The target is RaiA, a ribosome-associated translation inhibitor from the Microgenomates group, and the sequence used here may represent a single domain of the protein.

Target sequence: MQVQFVSKKHAIPDAVKAFVITKLEKLQKISQSSMQRIEVIVSRAQRKKSSTSEVVVELVADVQHKRVAFKEMGQNLYQSFYRVFEKVESAVARRKKIARPRISRLKKVVEEIEE

The binder is a nanobody of 126 residues, with this starting sequence: DVQLVESGGGLVQAGGSLRVSCAASGRTSSIDAVGWFRQAPGKEREFVAAITWRLSLTYYADSVKGRFTISRDSAKNTVYLQMNSLKPEDTAVYYCAAMSFYRDPRGPGFDFFNYWGQGTQVTVSS

The two are predicted to dock like this:
């Protein structure tokens, strides 16, 4: 698994990089899917109605021959990464739950279609 | 829960080498990564190195790259930090820390490393 960090006017501390690498390793194990050409892009966005800028995090990867991207923002790196990984985890969980756990949550029709 | 115990700290001359160890016990199957941090007197705690539990992917702070090597022995649930070419500025208490996503339904949030050891002193003399 290869991860490239791209810093656009916002530094990425080493502990944050360690966290991101560890989280991606865990998600790859859970999803049983290979993620290729992983890019983690961190930048700043200035809101017109605020004196504070937001930290934007985008995770881009190839999954099953498709280029996918997840993007979130927050007040700091920790919040932004928390939000982007919630999106990724939800997407991974939906794929895993199509197998069975979501049937018990009143999604039987979806399970029967997506075999 | 995960418990971490550091050992192997001590006094060493500049240019010398030292290996510190971190023994993990308890719910070690829940560990996702182990890292080393250090804190010198009057300074903030800083990241040194980390290793992931499954694939043993490593990451190093720039200040230690090429001098320090992190490794693990999966059979013993032990993580090592080999410190070579030591400098007086490497003097600090070295803390082992573990990252685990198992018991945090919101993820690591504000504290990416959930479990911490008590620290081991490393002193590098001129």
């Amino acid at each position: 698994m290869q991860v490239q960090f791209v810093s656009k006017k916002h530094a990425i501390p080493d502990a944050v990089k360690a966290f991101v690498i560890t989280k991606l390793e865990k998600l790859q194990k859970i999803s049983q899917s290979s993620m290729q050409r992983i890019e983690v892009i961190v930048s700043r966005a200035q809101r017109k109605k605020s004196s504070t800028s937001e930290v934007v995090v985008e995770l881009v990867a190839d999954v099953q021959h498709k280029r996918v991207a997840f993007k979130e923002m927050g007040q700091n790196l920790y919040q932004s990464f928390y939000r982007v990984f919630e999106k990724v985890e939800s997407a991974v969980a939906r794929r895993k739950k199509i197998a069975r756990p979501r049937i018990s949550r009143l999604k039987k029709v979806v399970e029967e279609i997506e075999e | 829960d995960v418990q971490l115990v550091e050992s192997g700290g001590g006094l060493v001359q500049a240019g010398g080498s030292l290996r510190v160890s971190c023994a993990a016990s308890g719910r070690t199957s829940s560990i996702d990564a182990v890292g080393w941090f250090r804190q010198a007197p009057g300074k903030e705690r800083e990241f040194v190195a980390a290793i992931t539990w499954r694939l043993s992917l490593t990451y190093y702070a720039d200040s230690v790259k090429g001098r320090f090597t992190i490794s693990r022995d999966s059979a013993k649930n032990t993580v090592y930090l080999q410190m070579n070419s030591l400098k007086p500025e490497d003097t600090a208490v070295y803390y082992c820390a573990a990252m685990s996503f198992y018991r945090d339904p919101r993820g690591p949030g504000f504290d990416f490393f959930n479990y911490w050891g008590q620290g081991t002193q490393v002193t590098v003399s001129s």

The site is mostly helical, centred on target residues D14 to K29 and extending to Y78 and Y82. Both chains are numbered sequentially, so nanobody positions do not follow an antibody numbering scheme. None of these binders has been made or assayed, and every structure and effect on binding is a prediction. Each variant carries mutations in the nanobody and is compared with the parent sequence, meaning the best design up to that point.

The first variant combines L55T and Y59F in CDR2 with G107R in CDR3. In the parent, L55 rests on target E25 and forms a backbone hydrogen bond with it, Y59 hydrogen-bonds to target D14 while lying against K17 and I21, and G107 has no lasting contact. Predicted affinity is much lower. No reliable binding pose emerges, and the loss of the tyrosine hydroxyl is only one possible cause.

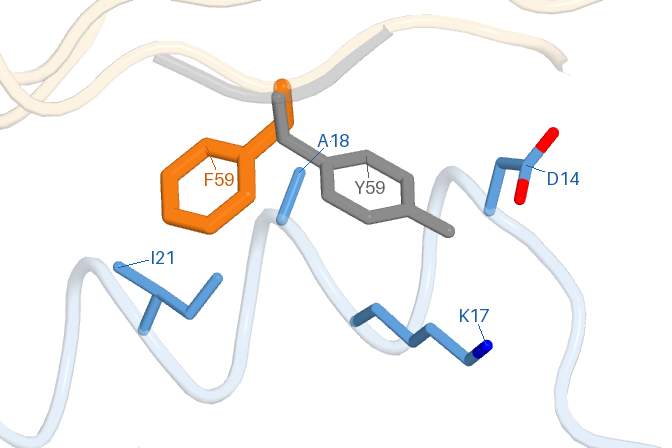
Y59F overlaid on the parent pose, with the old side chain in gray, the new one in orange and target D14, K17, A18 and I21 in blue. Here and below, any dashes link polar atoms that lie close in one sampled model; some don't hold up in repeat predictions, and the text doesn't count them.

The next variant carries D32E, F101L and F112L. D32 in CDR1 forms a salt bridge with target K26, while in CDR3, F101 covers target F19, T22, K23 and K26, and F112 meets V16, F19 and Y78. The combination is predicted to be severely damaging, and the complex cannot be modelled with confidence. Shrinking both aromatic residues around target F19 while lengthening the acid may disturb too much at once.

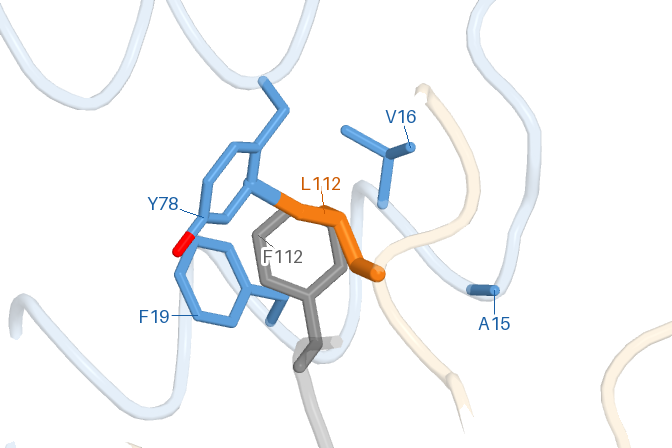
F112L beside target A15, V16, F19 and Y78.

L57F enlarges a CDR2 leucine that lies against target I21. This mutation is expected to enhance affinity. The ring now contacts target M1 and E25, and the backbone of binder P105 gains a hydrogen bond to target Y78. A broader side chain plausibly reaches surface that leucine leaves uncovered. L57F enters the parent sequence.

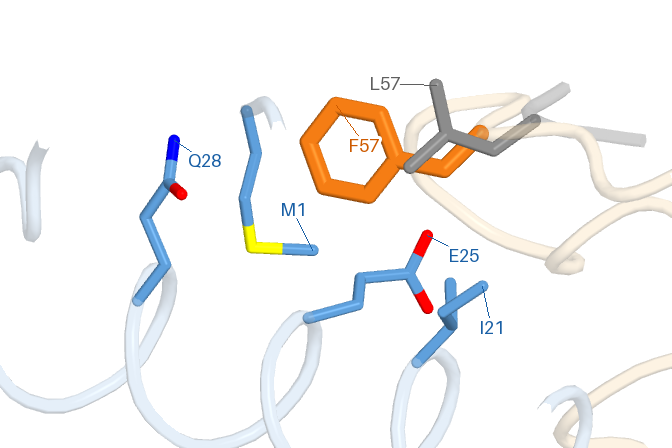
L57F with target M1, I21, E25 and Q28.

P108T and F112M both alter CDR3, where P108 only grazes target N76 and F112 sits against V16, F19 and Y78. By the model, this variant is far less likely to bind. M112 touches target A15, V16 and F19 but not Y78, which T108 merely brushes, and the hydrogen bond from binder P105 to Y78 disappears. The loop seems to lose its hold on that tyrosine, whether through the missing ring or the missing proline.

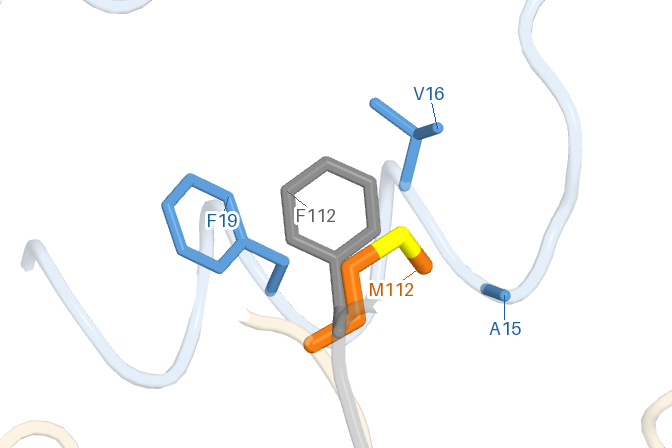
F112M near target A15, V16 and F19, with the old binder superposed on the new pose.

Y59F is then examined alone. In the current parent, Y59 hydrogen-bonds to target D14 and K17 and also contacts I21. Predicted affinity is lower. F59 still lies on target K17, A18 and I21 but cannot form the hydrogen bonds; nearby, binder F57 gains contact with I21 and framework F47 loses A18. Since only the hydroxyl is removed, its polar interactions probably matter.

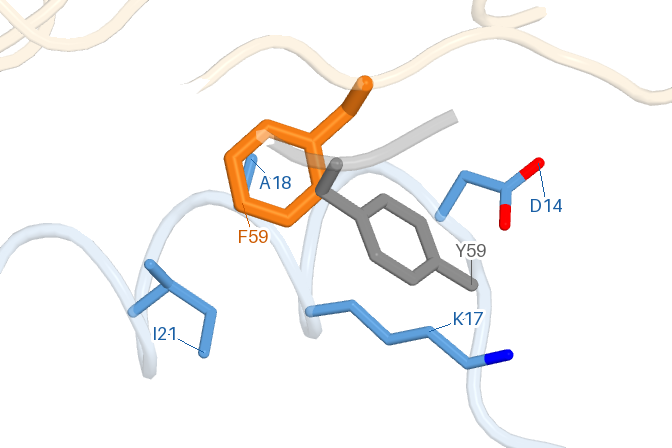
Y59F among target D14, K17, A18 and I21.

F101Y adds a hydroxyl to the CDR3 ring that covers target F19, T22, K23 and K26. It is expected to reduce affinity sharply, and no dependable pose is found. The position may lack room for the longer side chain, or may bury the hydroxyl without a partner.

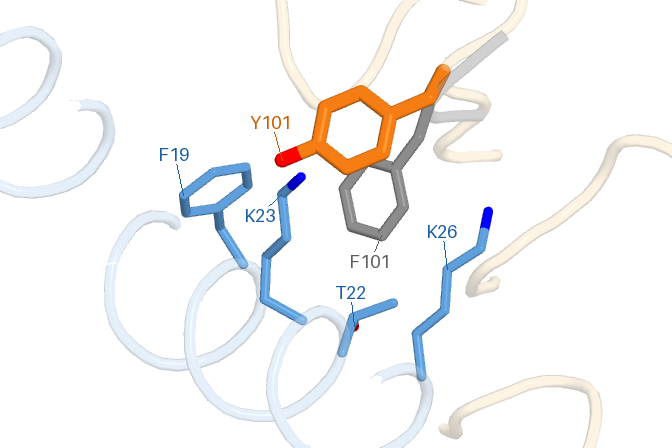
F101Y placed on the parent pose, with target F19, T22, K23 and K26.

D32V and L55P replace the binder's salt-bridge partner for target K26 and the leucine whose backbone bonds to target E25. The pair is predicted to be highly damaging, leaving the binder's placement uncertain. Either mutation could be responsible, since valine has no charge and proline has no backbone amide hydrogen to donate.

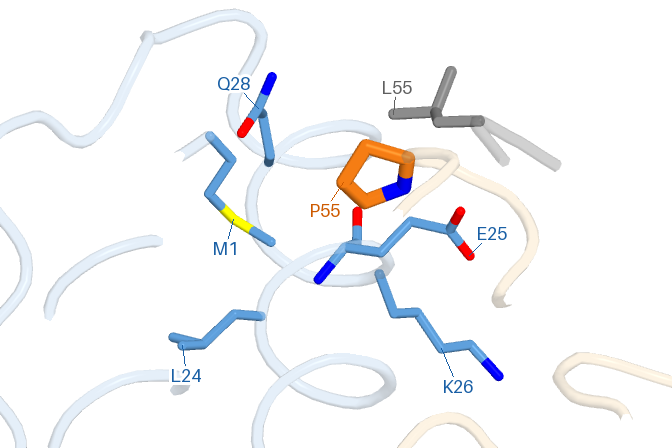
L55P superposed on the parent pose, near target M1, L24, E25, K26 and Q28.

Another variant pairs F57I with P108N. F57 contacts target M1 and E25, whereas P108 makes only a glancing approach to N76. Predicted affinity falls steeply, with no credible pose to inspect. The branched isoleucine may fit poorly, or the proline may help shape CDR3 despite its slight contact.

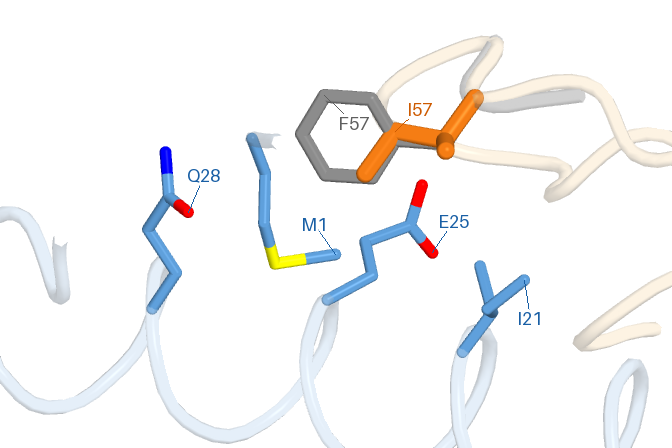
F57I overlaid on the parent pose, with target M1, I21, E25 and Q28.

Y59G removes the whole side chain that bonds to target D14 and K17 and rests on I21. The model finds this variant much less likely to bind and gives it no settled pose. The loss exceeds that of Y59F, suggesting that the ring contributes as well as the hydroxyl, although glycine may also loosen the backbone.

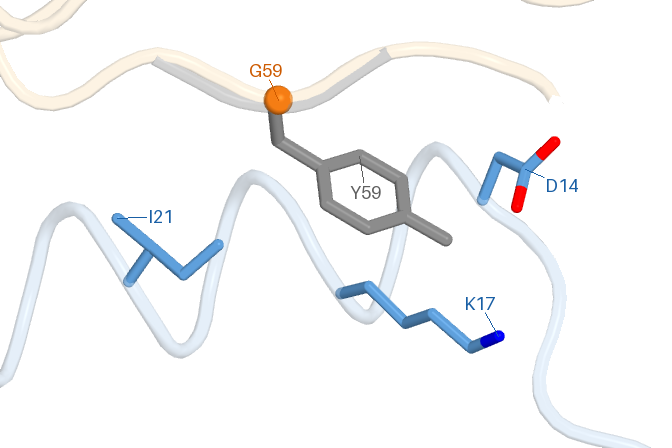
Y59G shown on the parent pose, beside target D14, K17 and I21.

L55W places a large aromatic residue where leucine touches target E25 and bonds to it through the backbone. The mutation is predicted to be tolerated, with essentially no change in affinity. W55 keeps that bond and extends over target Q28 and K29, so there is apparently room here, though more contact does not by itself bring a gain. The parent retains L55.

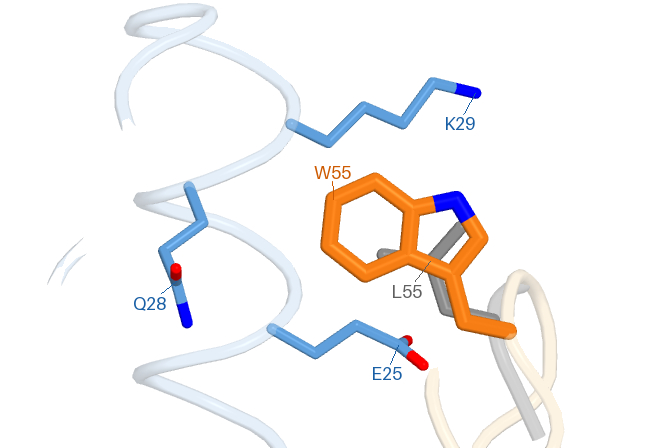
L55W alongside target E25, Q28 and K29.

R54S and M99Y change a CDR2 arginine that lies against target K29 and a CDR3 methionine that contacts F19 and T22. Together they are expected to reduce affinity greatly, and no trustworthy complex results. A rigid tyrosine may crowd the helix where methionine can adapt, but the shortening of residue 54 could also contribute.

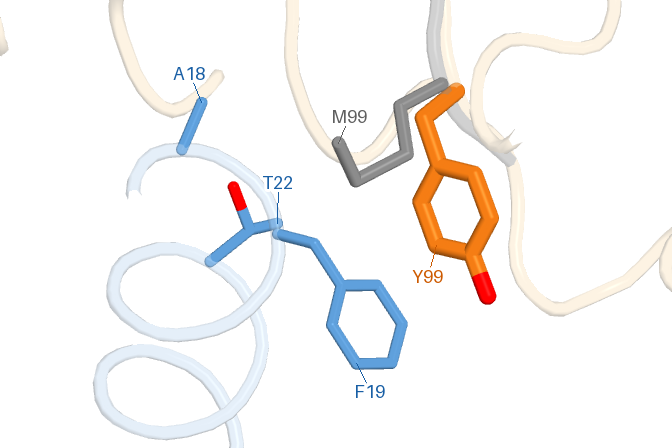
M99Y superposed on the parent pose, with target A18, F19 and T22.

W53R is combined with F101L. W53 in CDR2 scarcely reaches target E25, while F101 covers F19, T22, K23 and K26. Predicted affinity is higher. L101 keeps the same partners, R53 remains marginal, and binder R54 gains a backbone hydrogen bond to target E25. A small adjustment of CDR2 or a better fit of leucine could explain the gain. Both mutations are carried forward, and their success suggests that F101L alone does not account for the earlier loss with D32E and F112L.

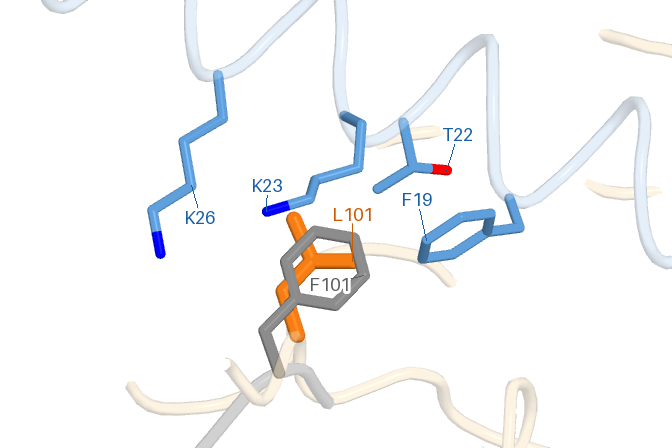
F101L against target F19, T22, K23 and K26.

The next variant brings together R54M, L55W and D104S. R54 and L55 both make backbone bonds to target E25, and R54 also lies on K29 with its positive charge close to K26; D104 in CDR3 just brushes target Y82. This set is predicted to be advantageous. M54 preserves the bond and the packing without the charge, W55 spreads over target Q28 and K29, and S104 lightly touches Y82 and E112. Because L55W was neutral in an earlier parent, relief of repulsion at K26 is a reasonable explanation, but it is not isolated. All three mutations join the parent sequence.

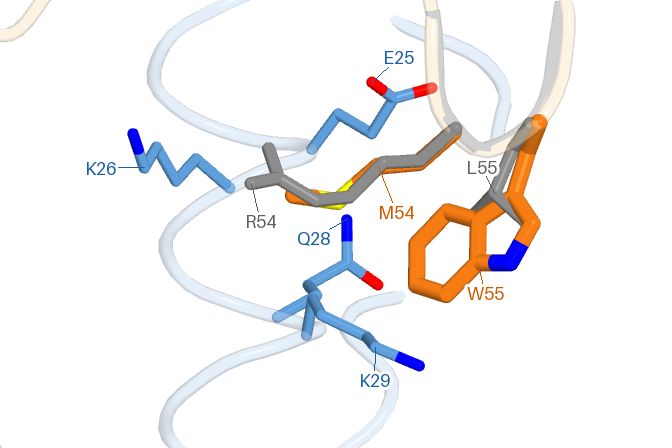
L55W and R54M with target E25, K26, Q28 and K29, the old binder superposed on the new pose.

L101R introduces a positive charge where leucine contacts target F19, T22, K23 and K26. By the model, the variant is less likely to bind. R101 loses that packing and brings its charge near K26, which probably outweighs new contacts from binder D32 to target K26 and from binder F37 and F47 to target A15.

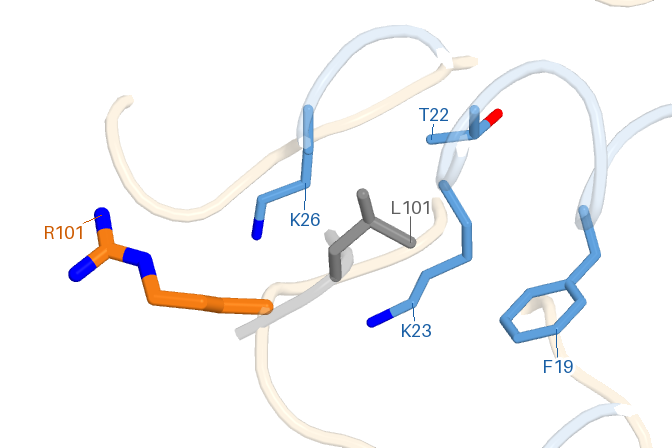
L101R near target F19, T22, K23 and K26.

F110L and F113L shrink two CDR3 phenylalanines that lie against target Y78 and A18, respectively. Predicted affinity is far lower, and the binder finds no convincing position. The rings may both fill the interface and support the fold of the loop, although their roles cannot be separated here.

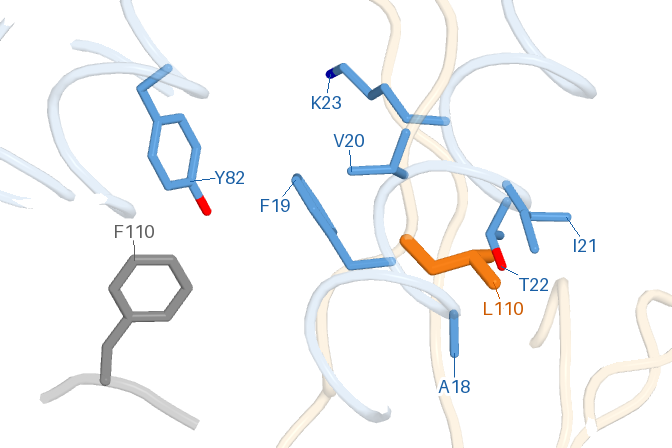
F110L overlaid on the parent pose, with target A18 to K23 and Y82.

R103S, R106Q and F113S also fall in CDR3. R103 has no persistent target contact, R106 rests on target Y82, and F113 on A18. The combination is expected to reduce affinity markedly and yields no reliable pose. F113 is replaced in both this variant and the preceding one, which hints at its importance, but removing the arginines may also be costly.

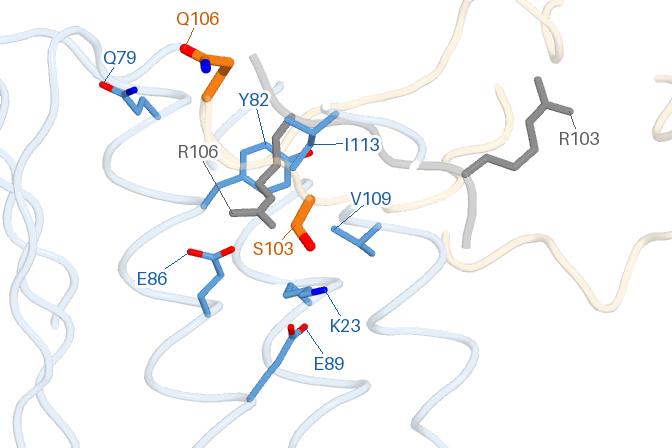
R106Q and R103S on the parent pose, with target residues including K23, Y82, E86 and E89.

T52V exchanges a hydroxyl for a methyl group in CDR2, where T52 touches target T22 and E25 and hydrogen-bonds to the latter. It is predicted to be strongly damaging. V52 keeps the packing but not the bond. Binder W55, F57 and F47 lose contact with target K29, M1 and A18, respectively, while binder F37 gains A15. Since the two side chains are similar in shape, the hydrogen bond probably helps seat the whole loop.

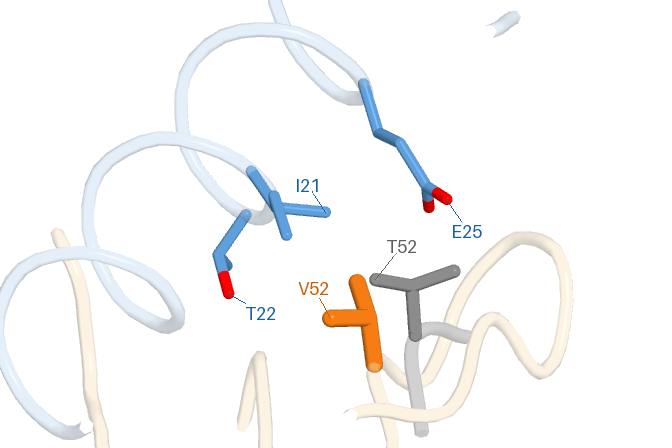
T52V beside target I21, T22 and E25.

F57L and R106K alter residues that now contact target M1 and Y82, respectively. Predicted affinity is about the same. L57 touches target M1 and I21, K106 only skims Y78, and binder D32 gains packing on target K26, as F37 and F47 do on A15. These contacts may offset those lost, and the phenylalanine at 57 seems dispensable in this setting. The parent sequence is unchanged.

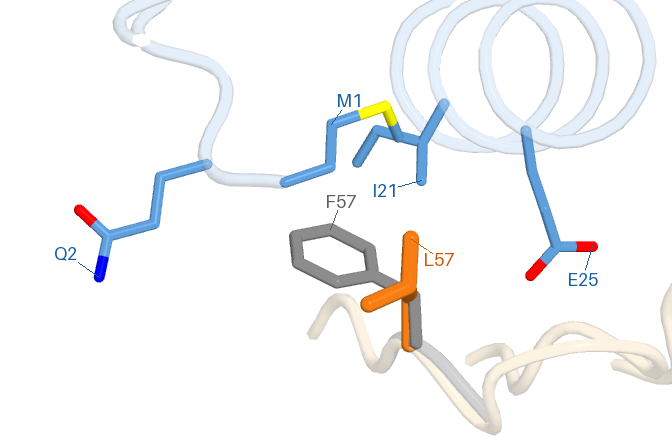
F57L with target M1, Q2, I21 and E25.

The best design overall therefore carries W53R, R54M, L55W, L57F, F101L and D104S. Its interface is modelled with confidence, and its predicted affinity is much higher than that of the starting nanobody.

Final sequence: DVQLVESGGGLVQAGGSLRVSCAASGRTSSIDAVGWFRQAPGKEREFVAAITRMWSFTYYADSVKGRFTISRDSAKNTVYLQMNSLKPEDTAVYYCAAMSLYRSPRGPGFDFFNYWGQGTQVTVSS

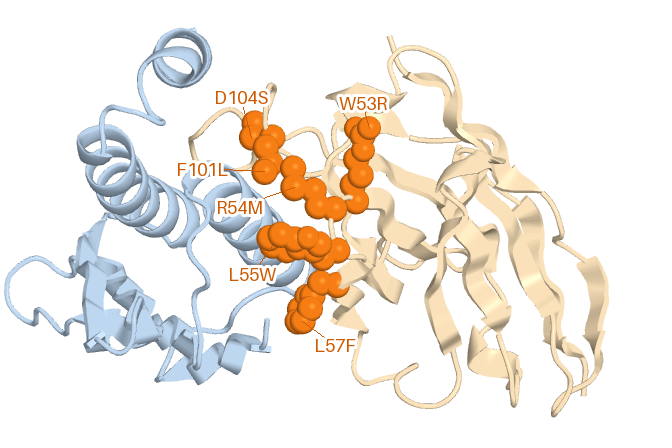
The final complex, with the target in pale blue, the binder in pale orange and the side chains that differ from the start as orange spheres.

Against this target, the predictions favor a nonpolar centre held between precise polar contacts. The clearest polar requirements are the hydroxyl of binder T52, directed at target E25, and that of binder Y59, at target D14 and K17. The best design also keeps backbone bonds from positions 54 and 55 to E25 and the salt bridge from D32 to K26. Binder position 101 suits leucine or phenylalanine over target F19 and T22, but neither tyrosine nor arginine, while positions 55 and 57 accept either leucine or the aromatic residue tried. M99, P108, F110, F112 and F113 are best retained, although the evidence for them comes only from combined mutations. The predictions argue against placing positive charge near target K26, removing the anchoring hydroxyls, or trimming the CDR3 rings that meet target A18, F19 and Y78.